Substitutions in a minibinder against a MarR family regulator

Target, a MarR family DNA-binding transcriptional regulator from Pseudomonadota: MRDPDQSVGFLVNDVARLLRRNFNRRAQELGLSLAQWQALAYLSRQEGVNQVTLAESLEVQPMTLARLIDRLQEAGLVARRPDLDDRRAFRLYLTAAAQPLLDRMWALATETREEAMAGMRDRTKQVLIDALRHMKRNLIEVESEGDSIGRRPEKAFSDAAERS

Starting minibinder, 84 residues: GVIVVRSKDEDGNIYIGVFFRTKEGPYAILFHFDAKDLSSPKVAVFLGDKIRRVKLDKPVTPDNAIDTVKDILKQLGVDDVKLN

In silico complex, binder last:
Amino acid sequence: MRDPDQSVGFLVNDVARLLRRNFNRRAQELGLSLAQWQALAYLSRQEGVNQVTLAESLEVQPMTLARLIDRLQEAGLVARRPDLDDRRAFRLYLTAAAQPLLDRMWALATETREEAMAGMRDRTKQVLIDALRHMKRNLIEVESEGDSIGRRPEKAFSDAAERS
Amino acid sequence: GVIVVRSKDEDGNIYIGVFFRTKEGPYAILFHFDAKDLSSPKVAVFLGDKIRRVKLDKPVTPDNAIDTVKDILKQLGVDDVKLN
Repeated sequence: MRDPDQSVGFLVNDVARLLRRNFNRRAQELGLSLAQWQALAYLSRQEGVNQVTLAESLEVQPMTLARLIDRLQEAGLVARRPDLDDRRAFRLYLTAAAQPLLDRMWALATETREEAMAGMRDRTKQVLIDALRHMKRNLIEVESEGDSIGRRPEKAFSDAAERS
Repeated sequence: GVIVVRSKDEDGNIYIGVFFRTKEGPYAILFHFDAKDLSSPKVAVFLGDKIRRVKLDKPVTPDNAIDTVKDILKQLGVDDVKLN
């Protein structure tokens, strides 16, 4: 068996899982459920999303999300607005009343990242960020090339997959 | 301890979040003060999945909101509050 601690894939997956776990531990101090703060965090980055897309992104059942959004709207934290392109759909937005929660969430996220990178030199942190950006760009490009070739057979990928 | 976060929007509305812990767990209390009436805020209390609306019996202003936290929790049946 190859050494998992020398695999970029295993390391990235483990670090991402640990970051989420440690943030979730801190987020218990918010007085909100995991689903509630995750919805607020998502909306802070992607305002105007509909409930179906949000449910998929949070990996929760549509009915569960609908009830959560109703409660957040009743608390004045979320507003539904008509979708100009679909008169029966609503887009979700944060209200200004959510700002104290968002500010607290950002503070906890910062603490989590600082904890994870404690003891790293600033140069090392920057190298890490640049490397991860490079990997992301390559993976996005591979995905785009597959789409832009007009569904050409991915024979090279098929040959690799036949080792299964 | 108790953590307080304040914000104000372009219309003059004031939003105060108070975060603290009790024997029953962590709480967040959000006050929303309409600029037109800074003495009658909308109040929501968060405990996990539960969100409780609170109607206040007396005026609450941005300046005294933190002092009303114990009264709010008492109204909800939470009597053992330790605030710093």

The binder's strands lay across a mostly helical site made of three target segments: E29 to S33, which ran from a helix into a loop, R71 to L77, and A96 to R104. All structures and outcomes here were computed by structure prediction, and no binding was measured. Substitutions were always in the binder, and each round was built on and compared with the current lead, initially the starting design.

Round 1. S7Y/A28Q changed a strand 1 serine that rested against target Q99 and a strand 3 alanine that grazed target L30, G31 and L32. With this pair, the predicted association deteriorated sharply. No reliable binding pose emerged, and the starting design was kept. Either the bulky tyrosine or a polar glutamine beside target leucines could have been responsible.

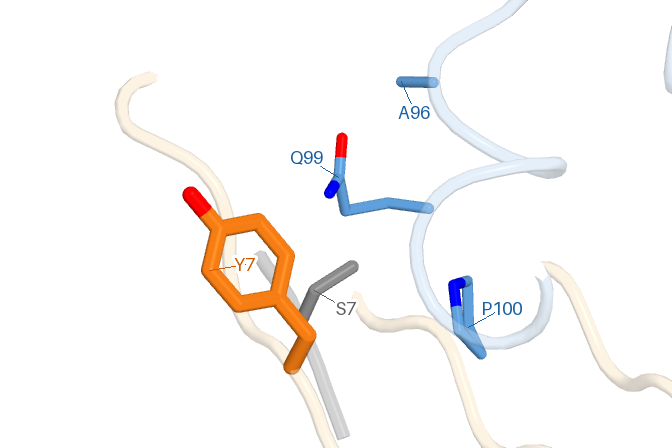
S7Y overlaid on the starting pose, with the old side chain gray, the new one orange, and target A96, Q99 and P100 blue. The close-ups each come from a single predicted structure, whose polar contacts are dashed; the text follows the consensus of the predictions, so the two can differ.

Round 2. F19D/F46W replaced two phenylalanines: binder F19 on strand 2 lay against target L30, L101 and R104, and binder F46 on strand 4 against target L32 and L77. Incorporating both was predicted to reduce affinity greatly. The variant could not be placed with confidence and was dropped. Burying a carboxylate among leucines was a plausible cost, though the larger tryptophan may also have fitted poorly.

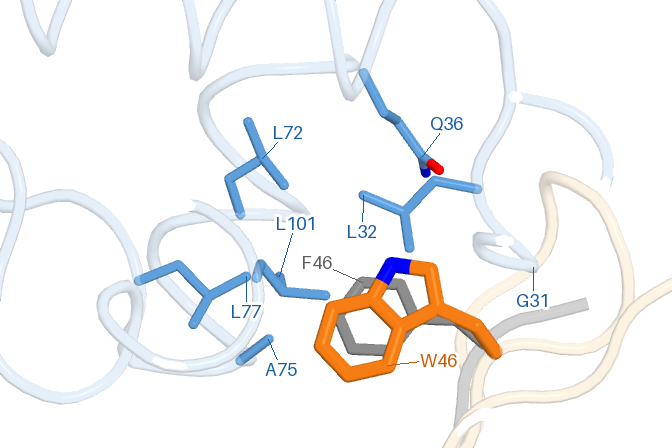
F46W overlaid on the starting pose, among target L32, A75, L77 and L101.

Round 3. I3V/V5R altered strand 1, where the isoleucine touched target R104 and the valine touched target P100 and D103. When these went into the binder, predicted affinity rose, and the variant became the current lead. Binder V3 kept the contact with target R104, while binder R5 spanned target P100, D103 and R104. The arginine's longer reach may have outweighed the nearby like charge of target R104, but neither substitution was tested alone.

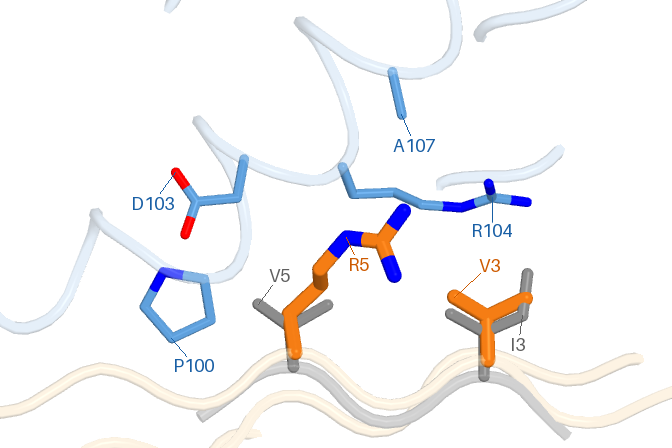
I3V/V5R beside target P100, D103, R104 and A107.

Round 4. Y15W/R53V enlarged a strand 2 tyrosine that covered target A96, A97 and P100, and shortened a strand 5 arginine that lay against target A75. With these substitutions, the modelled association became far weaker. The variant was set aside, and without a dependable pose there were no contacts to show which change did the damage.

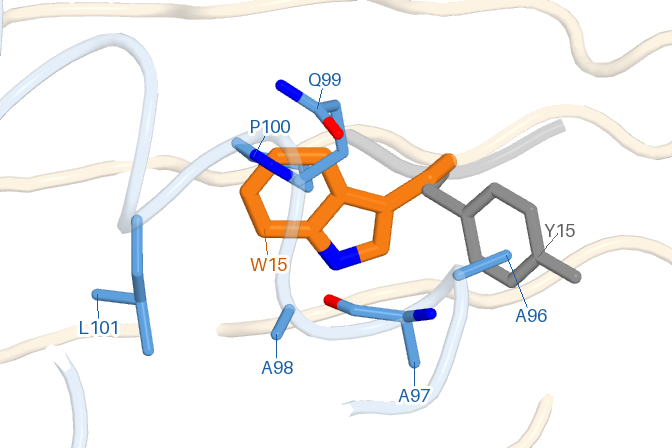
Y15W overlaid on the earlier pose, near target A96, A97 and P100.

Round 5. L30Y replaced the binder's strand 3 leucine, which nestled against target L77 and L101. Incorporating it was predicted to cut affinity severely. No trustworthy pose remained, so the leucine stayed. This hydrophobic patch probably lacked room for a rigid aromatic ring, or a partner for its hydroxyl.

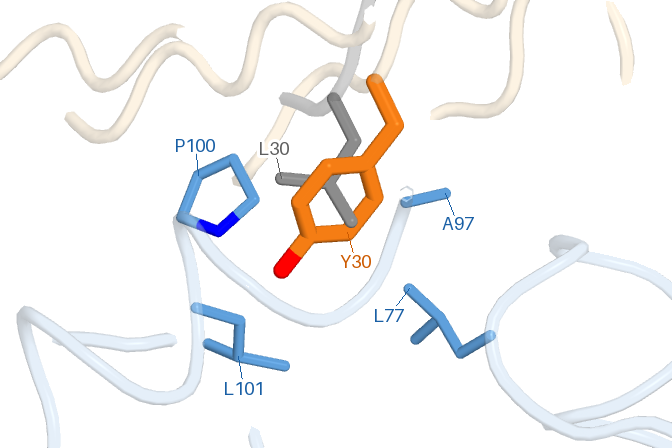
Binder L30Y with target L77, A97, P100 and L101.

Round 6. F19L/L30Y combined the same tyrosine with a smaller side chain at binder position 19. In the current lead, binder F19 touched target L101 and R104, and binder L30 touched target L77 and L101. When the pair went in, computed affinity fell steeply. The placement was uncertain and the variant was discarded. Any space freed at position 19 apparently failed to compensate for the tyrosine.

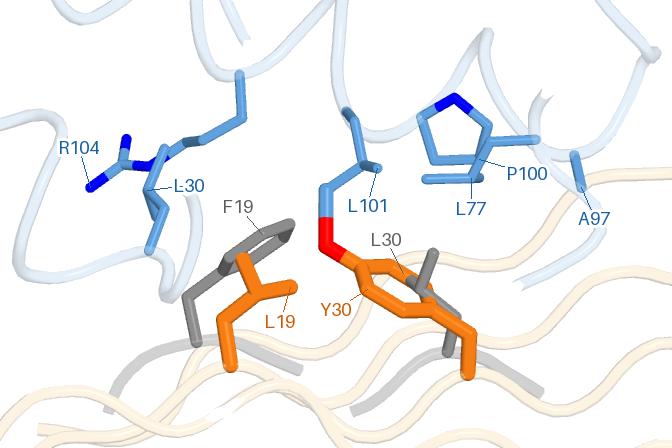
Binder F19L/L30Y facing target L30, L77, L101 and R104.

Round 7. F19M/G48N changed the phenylalanine next to target L101 and R104, along with a loop glycine that made backbone-to-backbone hydrogen bonds with target G31 and S33. With both, the predicted association deteriorated greatly. There was no convincing pose, and neither was kept. Glycine allows backbone angles and close approaches that asparagine may have hindered, although loss of the aromatic ring could also have mattered.

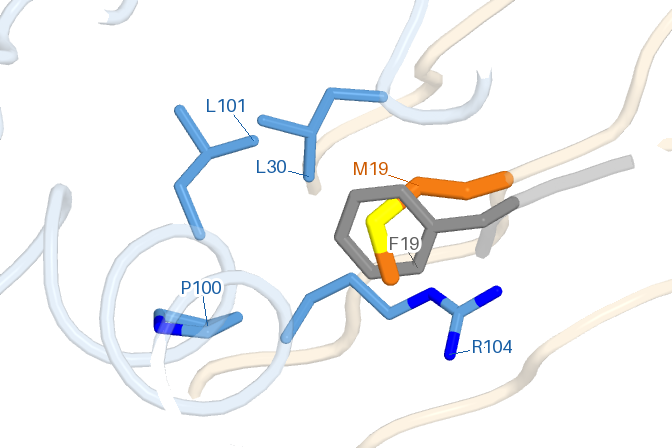
F19M overlaid on the earlier pose, near target L30, P100, L101 and R104.

Round 8. Y15R/F19L removed two rings from strand 2, the first over target A96, A97 and P100 and the second against target L101 and R104. Incorporating the pair was predicted to lower affinity drastically. The complex was poorly defined, and the current lead stood. The strand may have needed those broad packing surfaces, but their separate contributions were not resolved.

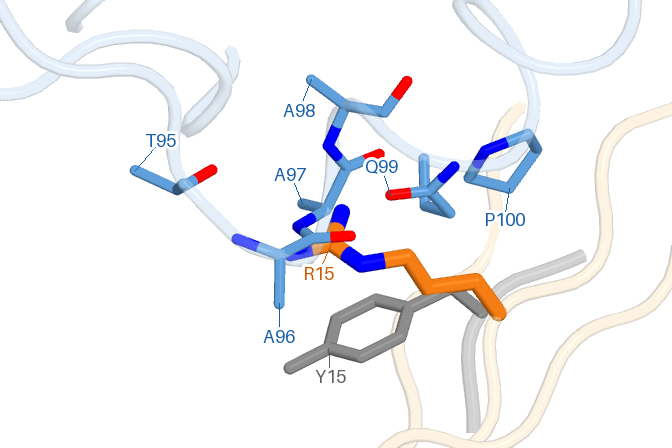
Y15R overlaid on the earlier pose, along target T95 to P100.

Round 9. P26L replaced a strand 3 proline that sat against target E29 and G31. When leucine went in, modelled affinity dropped a long way. No reliable pose was found, so the proline was retained. Its compact ring and restricted backbone probably suited the tight approach to the point where the target helix became a loop.

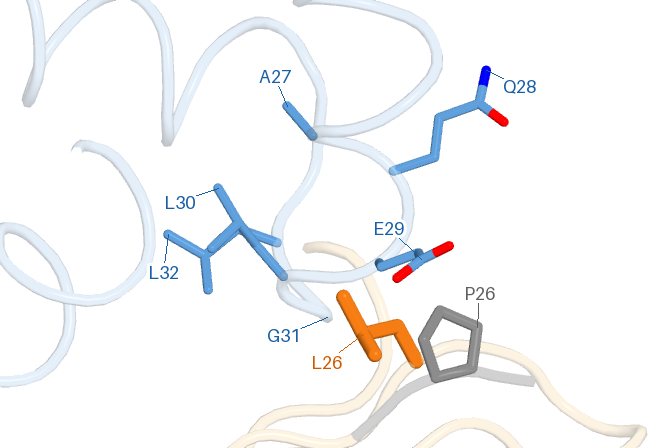
P26L overlaid on the earlier pose, beside target Q28, E29, L30 and G31.

Round 10. R5P/F46I changed the arginine spanning target P100, D103 and R104 and the phenylalanine against target L32 and L77. With these, the predicted association weakened, and the variant was not kept. Binder P5 reached only target P100, while binder I46 touched target G31 and L32 but not L77. Binder A44 gained contact with target A75, and binder G48 lost its backbone hydrogen bond to target S33. The lost contacts, or proline's poor fit in a strand, could have explained the decline.

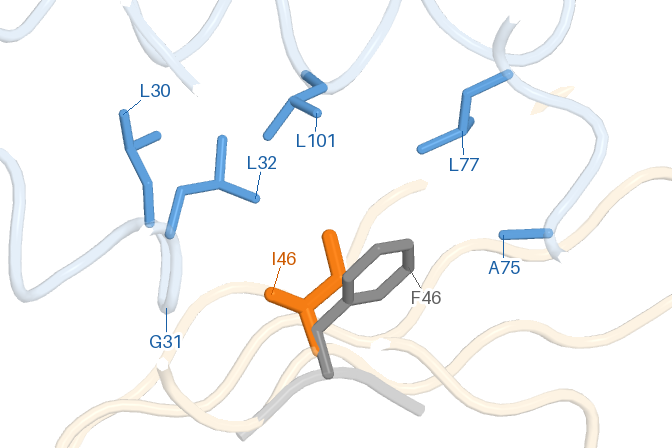
F46I among target G31, L32, A75 and L77.

Round 11. R5V/R53D restored the original valine at the position facing target P100, D103 and R104, and put aspartate in place of the arginine against target A75. Incorporating them was predicted to reduce affinity sharply. The variant had no credible pose and was dropped. Because valine had been tolerated in the starting design, suspicion fell mainly on the aspartate, which target E74 may have repelled.

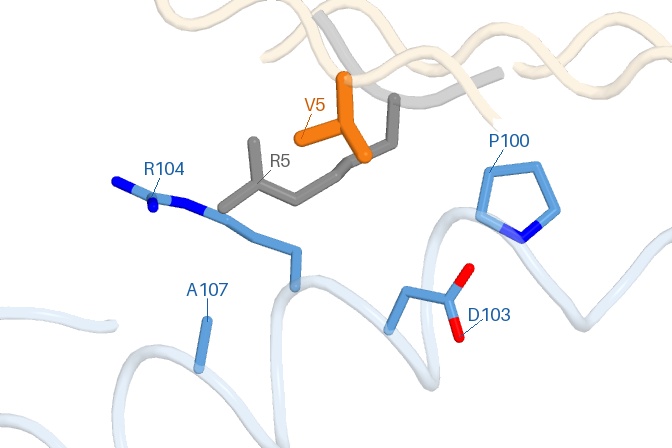
R5V with target P100, D103, R104 and A107.

Round 12. Y15L changed only the tyrosine covering target A96, A97 and P100. When it went into the binder, predicted affinity fell heavily. The binder could not be placed reliably, and the tyrosine stayed. A flat ring probably covered these small helical residues better than branched leucine could. Round 4 hinted that not every ring would serve, although a second substitution clouded that result.

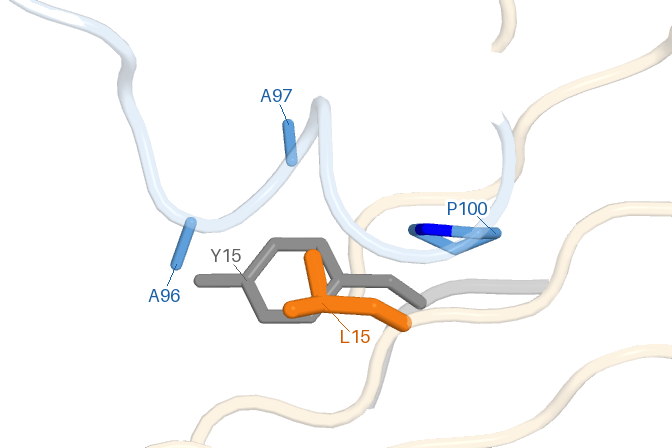
Y15L opposite target A96, A97 and P100.

Round 13. D9K/I16K put lysines on strands 1 and 2, where the aspartate only brushed target A96 and the isoleucine only brushed target P100. With the two lysines, the computed association deteriorated severely. No dependable pose emerged, and both were rejected. Such marginal contacts did not explain the loss; replacing a hydrophobic strand residue with a charge may instead have disturbed the binder's own fold.

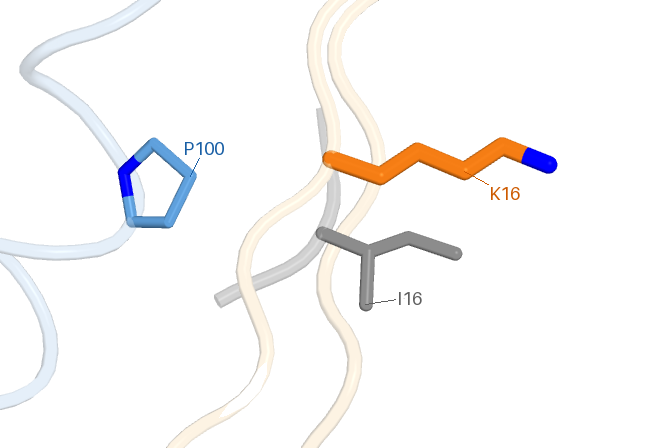
I16K near target P100.

Round 14. P26H/L30Y altered two strand 3 residues, the proline against target E29 and G31 and the leucine against target L77 and L101. Incorporating both was predicted to weaken binding greatly. The pose was uncertain, and the current lead was unchanged. L30Y alone had been enough for such a loss, so little could be inferred about the histidine.

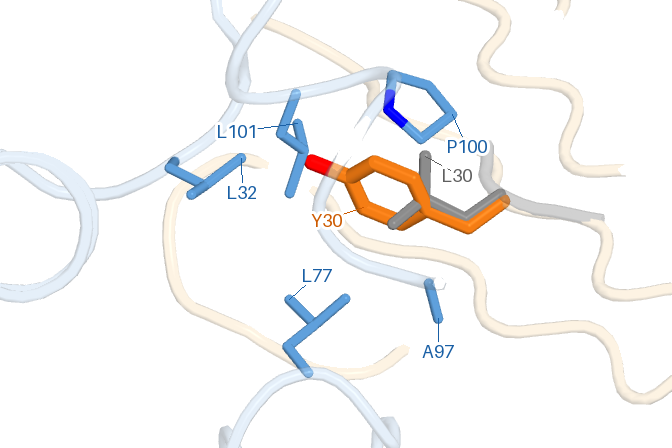
Binder L30Y overlaid on the earlier pose, near target L32, L77, A97 and L101.

Round 15. S7H/A28L replaced the serine against target Q99 and the alanine that lightly touched target L30, G31, L32 and L101. When these went in, predicted affinity rose, and the variant became the current lead. Binder H7 contacted target A96, Q99 and P100, and binder L28 settled against target L101. Both seemed to fill spare space, though neither could be credited alone. Since tyrosine and glutamine together had fared badly here, shape or polarity probably mattered as well as size.

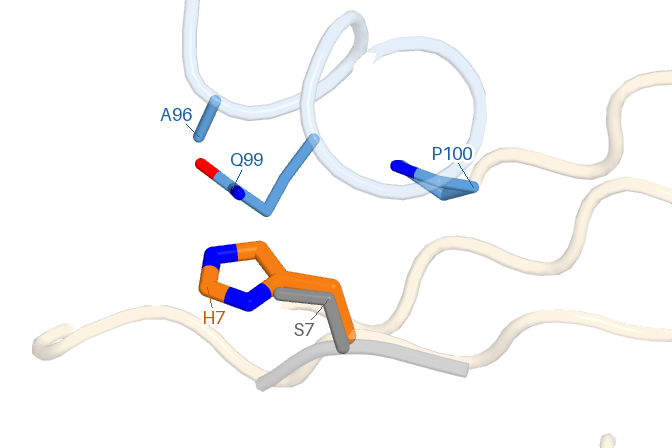
S7H beside target A96, Q99 and P100.

Round 16. R53F replaced the strand 5 arginine, which in the current lead donated a hydrogen bond to the backbone of target E74. With phenylalanine, the modelled association improved, and the substitution was carried forward. The ring lay against target E74 and A75, and this packing apparently more than repaid the lost hydrogen bond. The valine and aspartate tried earlier, each in a pair, would have offered much less surface.

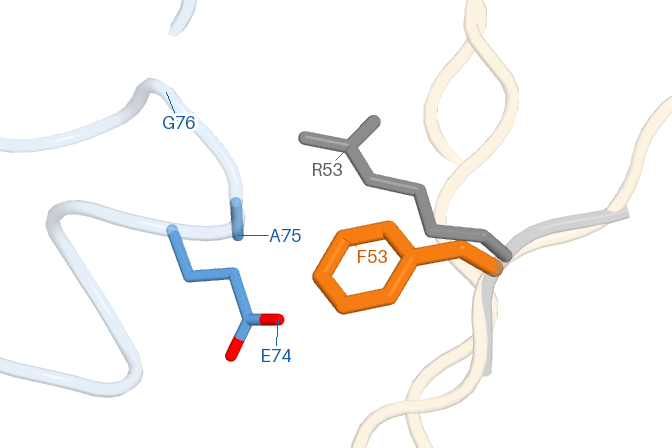
R53F with target E74, A75 and G76.

Round 17. L28I exchanged the binder leucine touching target L101 for its beta-branched isomer. Incorporating it was predicted to reduce affinity, so leucine was kept. Binder I28 touched target G31, L32, W37 and L101, but binder F19 lost contact with target L30. Branching nearer the backbone may have disrupted neighbouring packing, even as the side chain itself reached more of the target.

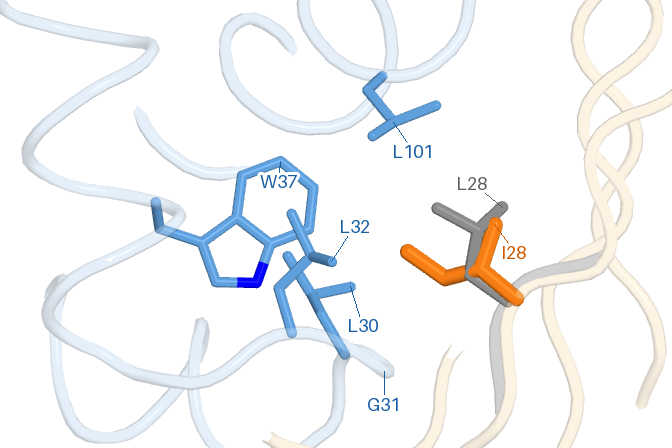
Binder L28I among target L30, G31, L32, W37 and L101.

Round 18. H32Q/L47H changed a strand 3 histidine with no consistent target contact and a strand 4 leucine that skimmed target G31. When the pair went in, computed affinity rose, and the variant became the current lead. Binder Q32 hydrogen-bonded to the backbone of target A75 and touched target A97, while binder H47 formed a backbone-to-backbone hydrogen bond with target G31. Binder G48 regained its backbone bond to target S33, and binder K42 bonded to the backbone of target E74 and rested against target A75. These polar contacts plausibly underlay the gain, but the two substitutions were not separated.

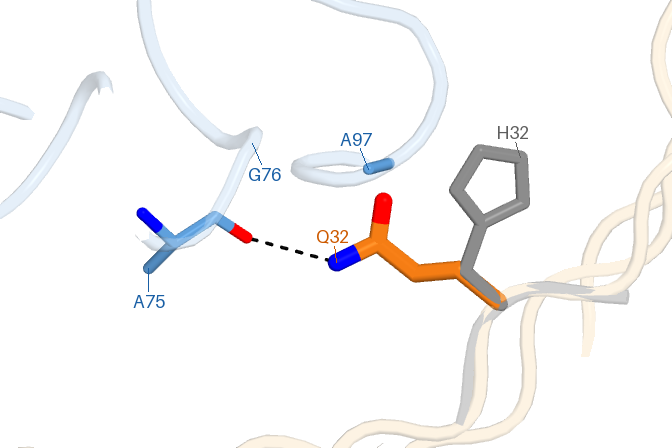
Binder H32Q near target A75, G76 and A97.

The best design came from round 18 and carried I3V/V5R/S7H/A28L/H32Q/L47H/R53F. It was predicted to bind far better than the starting design, with a confidently modelled interface.

Final sequence: GVVVRRHKDEDGNIYIGVFFRTKEGPYLILFQFDAKDLSSPKVAVFHGDKIRFVKLDKPVTPDNAIDTVKDILKQLGVDDVKLN

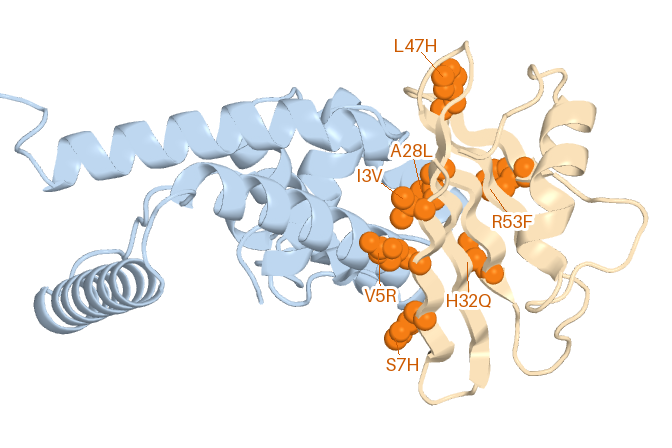
The whole final complex, with the target pale blue, the binder pale orange and the side chains that differ from the start as orange spheres.

Against this target, the predictions favored a closely fitted hydrophobic centre, with binder F19, L28, L30 and F46 facing the patch formed by target L30, L32, L77 and L101. Around it they favored rings on shallow surfaces: binder Y15 over target A96, A97 and P100, binder F53 over target E74 and A75, and the compact binder P26 beside target E29 and G31. Single substitutions supported the choices at binder positions 15, 26, 28, 30 and 53, whereas the case for the phenylalanines at 19 and 46 rested on paired changes.

At the rim, again on evidence from pairs, the predictions favored binder V3, R5 and H7 along the target helix from A96 to R104. They also favored hydrogen bonds to the target backbone, from the binder Q32 and K42 side chains to target A75 and E74, and from the binder backbone at H47 and G48 to target G31 and S33. They disfavored tyrosine at binder position 30, leucine at 15 or 26 and, less severely, isoleucine in place of leucine at 28. With less certainty, they also argued against a charge at binder position 16 or 19, an acid at 53, and replacing the glycine at 48.